Substitutions in a minibinder directed at a NADAR family protein

The starting design was an 84-residue helical minibinder that sat with its second and third helices, and the loop following them, against a NADAR family protein from a Chloroflexota bacterium. All structures and binding effects were computed rather than measured.

Target sequence: METTIYEFQGLYRYLSNFYPLRFPITDEYGISYPTVEHAFQAAKTLDRGRRADISNRKTPSEAKKLGRTLSLRPDWEDVKVELMYGFLTQKFVLNEDLRIKLCATGSAQLIEGNTWGDRFWGICNGTGLNILGECLMAIREGFRYGTTRRRYSREDLRLSK

Starting design: MSAKEIIENAEEMNVIELMKVFQDLVKRSKEAYKKGNKDEAEVLILAARAIQKLAPPPDDSEESAKKAVKDLRKALELYIELTS

Structure prediction before any mutation:
């Protein structure tokens, strides 16, 4: 692998969970979200009203701030990666322009580099699980070779469980 | 796809197929709610939630997937019962 994208800014901002979606993604109640970040923060609760409140925040930063106030659903730690993966799948299936850009990254390694210490979803100071990047690369592979339902990344995940 | 077909095939579905089933279940739930069939709407939400848990993460836990299939089967068997 000769190419690495180290952060989701600039030309690669469309890979960020903060990127606004022309075609929104939805949850199991049918609530629509303008960014993956809104959807992810709302999914922390099963409370329909609280999800609607988060969906109505104008910015993903405000959605994240409100998400920090939630009482977490009892299964959150068991489902958060599946939920992120599903929301990212909707993002790239529903937004063709973004899907084309994702696929155009070929086989490049996608790293959510950050400076705020997130080592589960990304990499900070050279360490981390990069689960967000792993999800994006798995989704990209699915579009390229047809989607398969395979277990991924058990080696990647055993570093931080 | 019928509820029985979803139950029988969910473990073999790829993530795109699962997303389509998810969206269909959500659509059916909203339609059931509009018709006043609240119990039907709620079990469809539970089924859609189980589909979300089947999305293939970069995690290979068979126990998580088996639990999600169990939840899906339970919800859809109730849906079949409510609509028969």
């Amino acid at each position: 692998m000769e190419t690495t994208i180290y952060e989701f800014q600039g030309l690669y901002r469309y890979l960020s969970n903060f990127y606004p979606l022309r075609f929104p993604i939805t949850d199991e109640y049918g609530i629509s979200y303008p960014t993956v970040e809104h959807a992810f923060q709302a999914a922390k609760t099963l409370d329909r009203g609280r999800r609607a409140d988060i969906s109505n925040r104008k910015t993903p930063s405000e959605a994240k701030k409100l998400g920090r106030t939630l009482s977490l659903r009892p299964d959150w730690e068991d489902v958060k990666v599946e939920l992120m993966y599903g929301f990212l799948t909707q993002k790239f299936v529903l937004n063709e322009d973004l899907r084309i850009k994702l696929c155009a990254t070929g086989s490049a390694q996608l790293i959510e580099g950050n400076t705020w210490g997130d080592r589960f979803w990304g990499i900070c100071n050279g360490t981390g699980l990069n689960i967000l990047g792993e999800c994006l690369m798995a989704i990209r592979e699915g579009f390229r070779y047809g989607t398969t339902r395979r277990r991924y990344s058990r080696e990647d995940l055993r570093l931080s469980k | 796809m019928s509820a029985k077909e979803i139950i029988e095939n969910a473990e073999e579905m790829n993530v795109i197929e699962l997303m389509k089933v998810f969206q269909d279940l959500v659509k059916r739930s909203k339609e059931a709610y509009k018709k006043g069939n609240k119990d039907e709407a709620e079990v469809l939400i539970l089924a859609a939630r189980a589909i979300q848990k089947l999305a293939p993460p970069p995690d290979d836990s068979e126990e998580s997937a088996k639990k999600a299939v169990k939840d899906l089967r339970k919800a859809l068997e109730l849906y079949i019962e409510l609509t028969s």

Binder residues F22, V26, I45, A48 and R49 gathered around E28, in a target loop that also carried Y29. Binder V15, M19, Q52 and K53 lay along a helical stretch of the target from V79 to V93, while the binder loop from P56 to D60 reached from that stretch to target R151 and Y152. Each variant was made from, and compared with, the best design at that point, termed the reference. Substitutions always refer to the binder.

R49G removed a third-helix arginine that formed a salt bridge with target E28, hydrogen-bonded to Y29 and touched L46, although it lay near the target's similarly charged R73. As a result of R49G, predicted affinity fell sharply. The variant could not be placed reliably on the target. The arginine's polar bonds probably outweighed any repulsion, and glycine may also have weakened the helix.

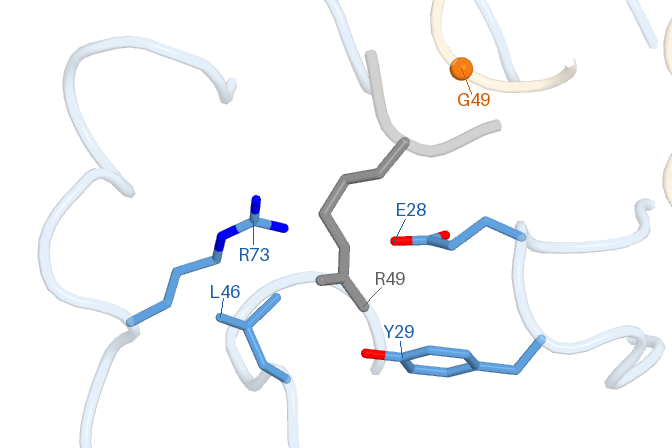
R49G, with the old side chain in gray, the new residue in orange and target E28, Y29, L46 and R73 in blue. The close-ups each come from a single predicted structure, whose polar contacts are dashed; the text follows the consensus of the predictions, so the two can differ.

V15Q put a longer, polar side chain in the second helix, where valine had rested against target Y85 and T89. The variant's computed affinity for the target was maintained, and the reference stayed the same. Glutamine kept both neighbors and added a hydrogen bond to T89, which may only have repaid the cost of taking its amide out of water.

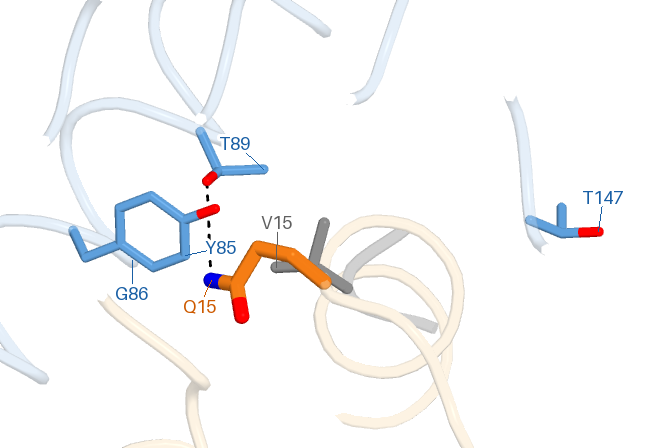
V15Q beside target Y85, G86, T89 and T147.

D60P replaced a loop aspartate that lay against target R151. In models of the complex, this variant bound less favorably than the reference. Proline made no lasting contact with the target. Because it restricts the backbone and lacks an amide hydrogen, it may have distorted an already proline-rich loop.

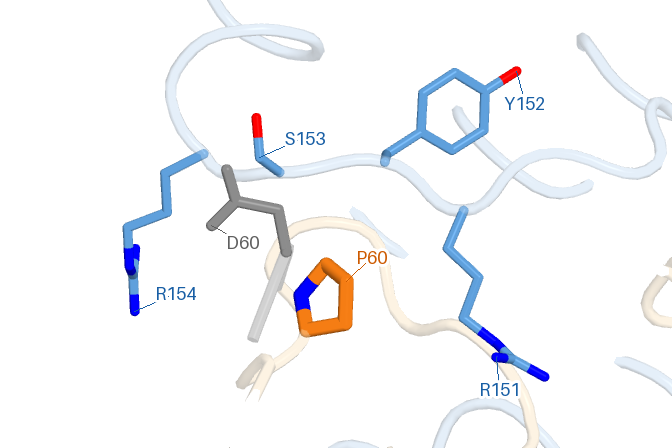
D60P with target R151, Y152, S153 and R154.

I45G deleted a third-helix side chain that pressed against target E28 and Y29. As far as predicted binding went, I45G was strongly detrimental. Glycine only grazed E28, and the binder shifted, its F22 leaving target D27 and E28 for Q90. The loss of all side-chain packing here, together with a more flexible helix, probably loosened the hold on the target loop.

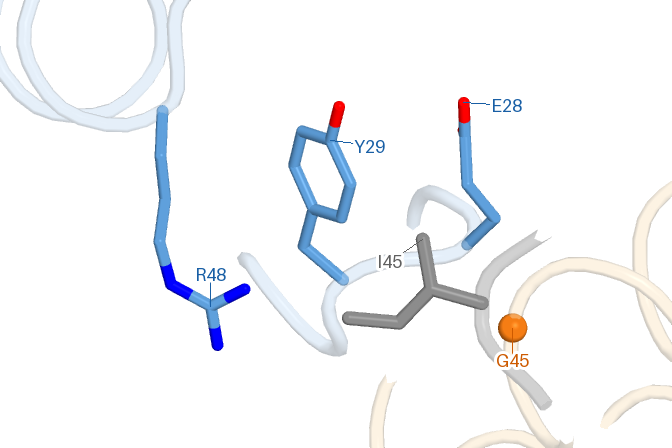
I45G with target E28, Y29 and R48.

V15Y introduced an aromatic ring in place of the valine next to target Y85 and T89. It amounted to a large downgrade in modelled binding, and no dependable arrangement of the complex emerged. Since flexible glutamine had been tolerated, the site probably lacked room for a bulky, rigid ring.

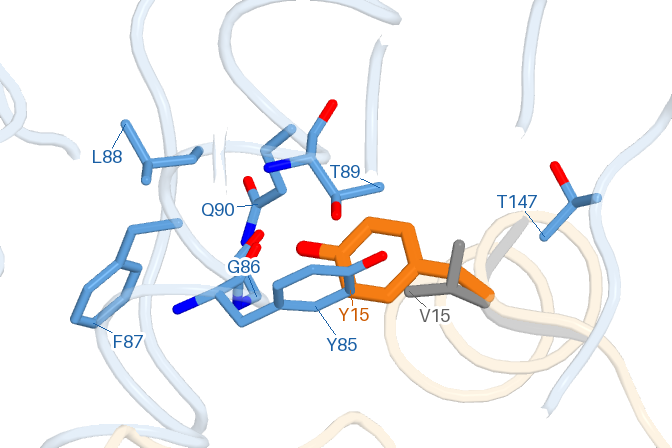
V15Y laid onto the earlier design's pose, with target Y85 through Q90 and T147.

V26G removed a second-helix valine that touched target E28. As a result, predicted affinity increased, and this variant became the reference. Glycine lightly brushed target D27 through G30. Binder Q23 gained a hydrogen bond to target Q90 and binder I16 met target V93, while contacts with target Y85, L46 and V79 were lost. Removing the branched side chain plausibly let the helix settle closer and engage other residues.

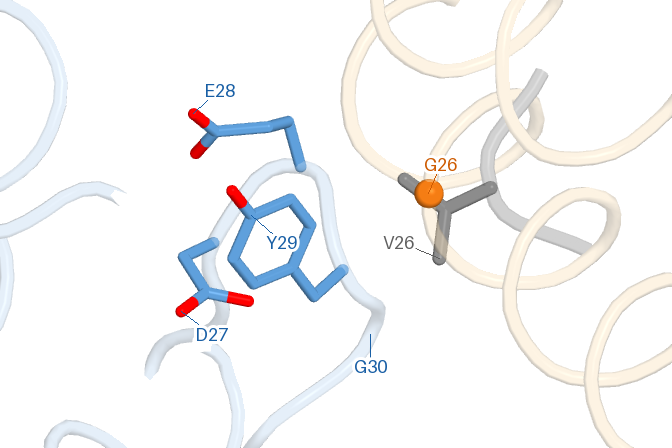
V26G facing target D27, E28, Y29 and G30.

I45A, made with V26G in place, shortened the isoleucine lying against target E28 and Y29. The variant's predicted affinity was essentially unchanged, and it was not retained. Alanine still reached both residues, and binder G26 gained a backbone hydrogen bond with target G30. A helix-favoring residue with just a methyl group apparently sufficed, although the different backgrounds limited comparison with I45G.

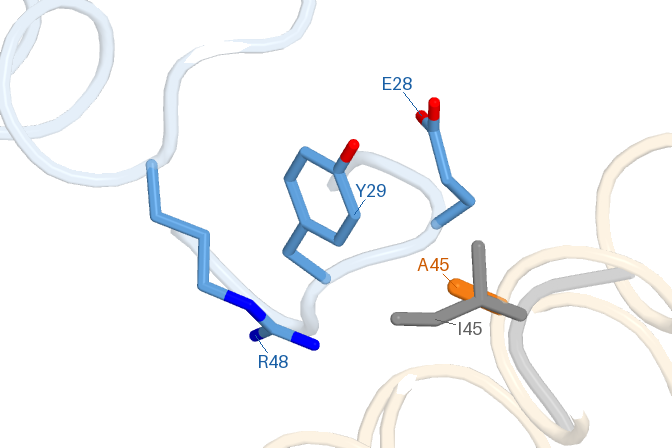
I45A with target E28, Y29 and R48.

E11Y replaced a first-helix glutamate that made only glancing contact with target R149 in the reference. In the modelled complex, the variant bound less favorably than the reference. Tyrosine hydrogen-bonded to the backbone of target R150 and lay against R150, Y152, S153 and R154, but the binder moved on the target. Accommodating the ring may have cost more in overall fit than these contacts returned.

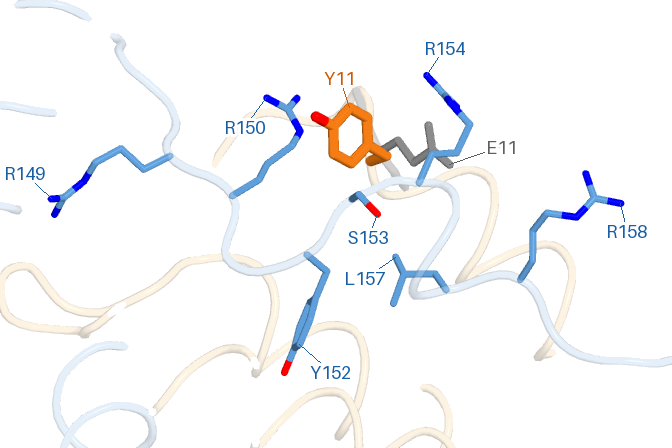
E11Y among target R149, R150, Y152, S153 and R154.

E12D shortened the neighboring glutamate, which had no persistent target contact. For computed binding, E12D was neutral, and it was not carried forward. Aspartate formed a salt bridge with target R154, while binder P56 lost contact with target R151. Ion pairs at the edge of an interface compete with water, which may explain the lack of a net gain.

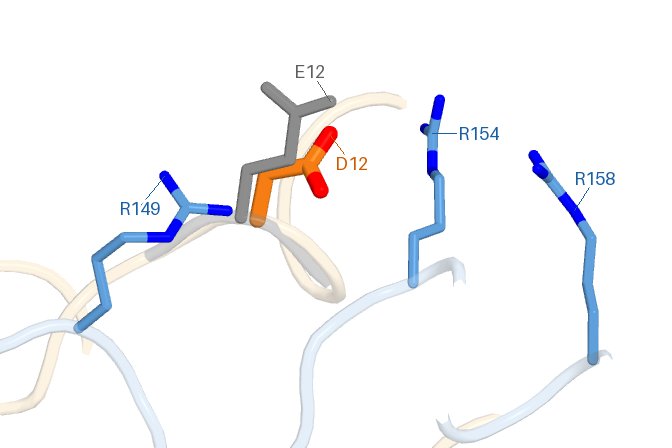
E12D near target R149, R154 and R158.

I16V trimmed a methyl group from a second-helix residue touching target V93 and F143. It could be regarded as neutral for predicted binding, and the reference stood. Valine kept V93 but no longer reached F143, suggesting that the outer part of this hydrophobic contact contributed little.

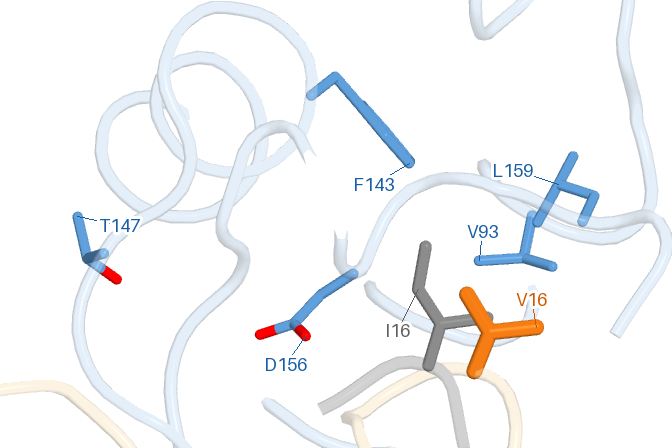
I16V with target V93, F143 and T147.

E12G removed the side chain of the same first-helix glutamate, which had no stable partner on the target. Following this substitution, predicted affinity held, and the reference was kept. Glycine only skimmed target R149 and R150. Together with E12D, this suggested that binding depended little on the side chain at position 12.

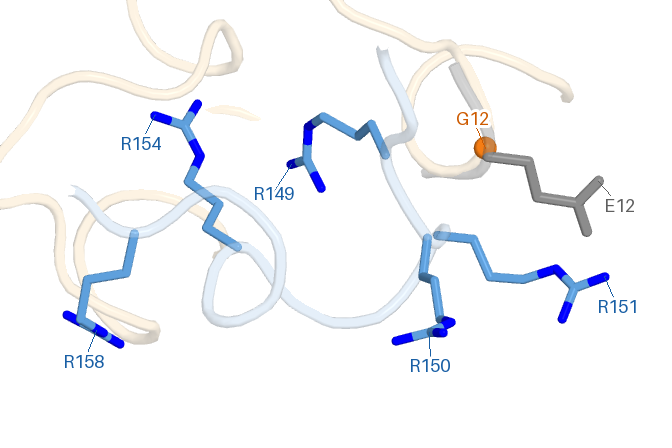
E12G near target R149, R150, R151 and R154.

K66E reversed the charge of a fourth-helix lysine that did not consistently touch the target. The variant's modelled affinity was maintained, and it was set aside. Glutamate found no regular partner either, so the position was probably too peripheral for its charge to matter.

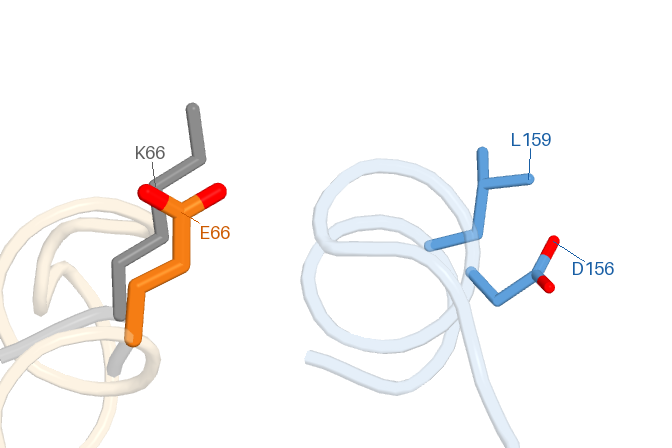
K66E with target D156 and L159.

D60Y exchanged the loop aspartate beside target R151 for an aromatic residue. In models of the complex, the variant bound about as favorably as the reference and did not replace it. Tyrosine lay against target Y152 instead, and binder P56 lost its contact with target R151. The acid thus appeared dispensable, supporting the inference that proline's earlier penalty arose from its backbone constraints.

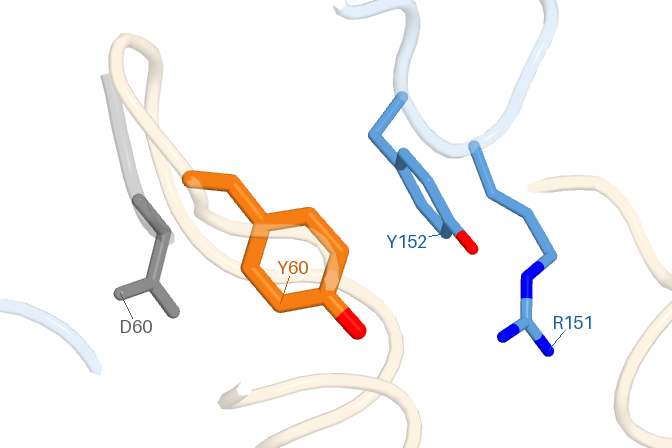
D60Y beside target R151 and Y152.

Y33F removed the hydroxyl from a second-helix tyrosine that leaned on target R48. In terms of predicted binding, Y33F was neutral, and tyrosine was kept. Phenylalanine met R48 as well, implying that the ring, which can lie against an arginine side chain, made this contact without help from the hydroxyl.

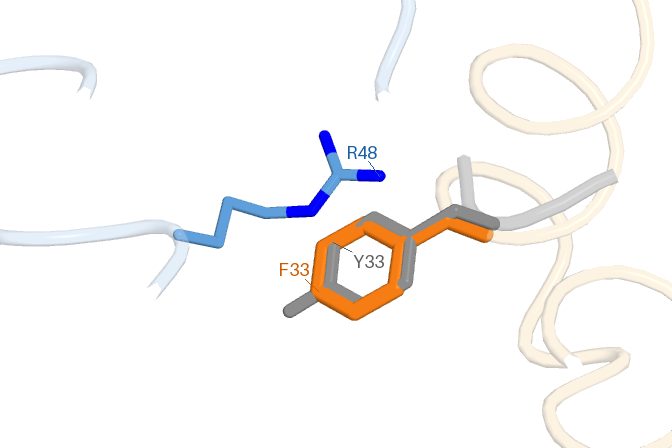
Y33F beside target R48.

P58L replaced a loop proline that, in the reference, scarcely reached target R151. It represented an upgrade to predicted binding, and V26G/P58L became the reference. Leucine rested against target V81 in the helical stretch. Its longer nonpolar side chain probably supplied useful hydrophobic contact, and release of the proline constraint may have helped the loop turn toward that valine.

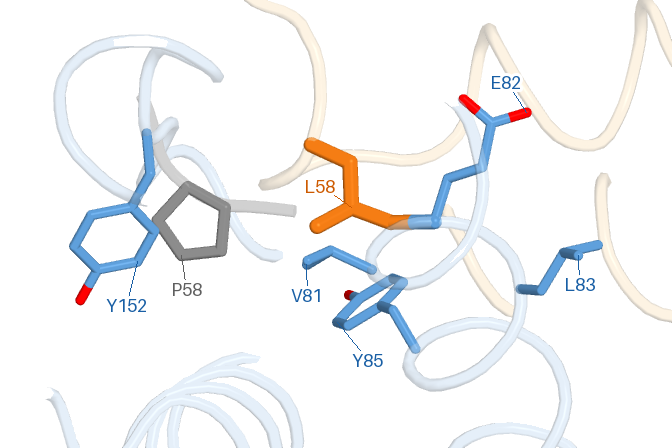
P58L, with the old binder laid onto the new pose, beside target V81, E82, L83, Y85 and Y152.

Y33F was then made in V26G/P58L, where the tyrosine still touched target R48. As a result of the exchange, computed affinity neither rose nor fell appreciably, and the reference remained. Phenylalanine preserved the contact, so the hydroxyl appeared unnecessary in this background too.

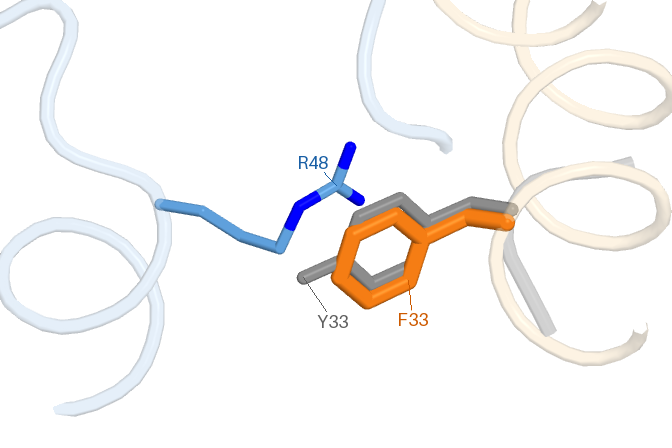
Close-up of Y33F and target R48.

I45V shortened the isoleucine against target E28 and Y29 while keeping its branching. The variant's predicted affinity for the target was maintained, and it was not adopted. Valine touched both residues, and binder N14 gained a hydrogen bond to the backbone of target T147. As with alanine, a smaller nonpolar side chain seemed adequate.

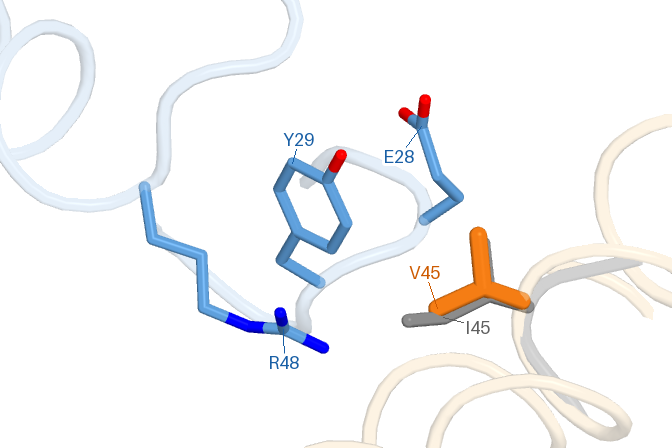
I45V with target E28, Y29 and R48.

K35A removed a charge from the second helix, at a lysine without sustained target contact. In the modelled complex, the variant bound about as favorably as the reference, which was retained. Alanine likewise stayed off the target, the probable reason for the neutral result. New contacts from binder N14 and P57 to target T147 and L157, respectively, brought no evident advantage.

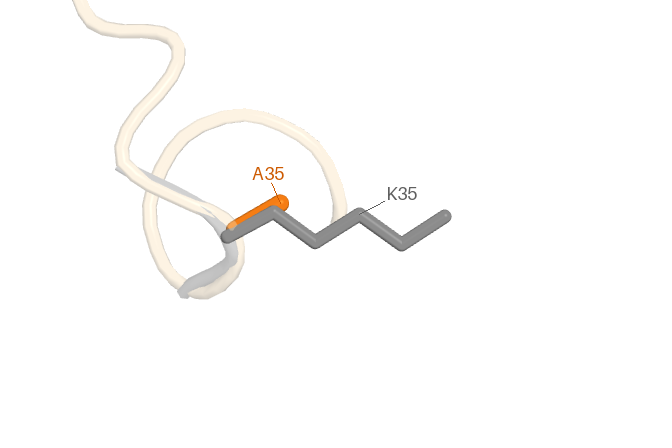
K35A, with no target residue close enough to be drawn.

The best design overall was V26G/P58L, which had a confidently modelled interface and was predicted to bind better than the starting design.

Final design: MSAKEIIENAEEMNVIELMKVFQDLGKRSKEAYKKGNKDEAEVLILAARAIQKLAPPLDDSEESAKKAVKDLRKALELYIELTS

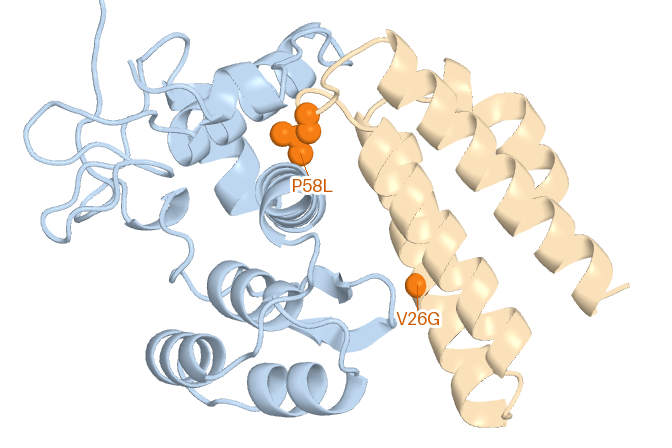
The final complex, with the target in pale blue, the binder in pale orange and the substitutions V26G/P58L as orange spheres.

The predictions favored a binder fitted closely around the target's E28 and Y29 loop. This involved arginine at binder position 49 for a salt bridge and hydrogen bond, a nonpolar side chain at 45 (isoleucine, valine or alanine), and glycine at 26, where clearance appeared more useful than bulk. Either tyrosine or phenylalanine at 33 served against target R48. Along the target's helical stretch, they favored leucine at binder position 58 against V81 and accepted isoleucine or valine at 16 against V93. The final model also placed binder F22 on target D27 and E28 and binder M19 on target T89, Q90 and V93, with a hydrogen bond from binder Q23 to target Q90 and a salt bridge from binder K53 to target E82, although these binder positions were never varied.

The predictions disfavored glycine at binder positions 45 and 49, tyrosine at 11 and 15, and proline at 60, and were indifferent to the substitutions tried at 12, 35 and 66. Added hydrogen bonds or salt bridges did not reliably raise predicted affinity, which appeared to depend more on how well the binder's shape matched the target's loop and helical surface.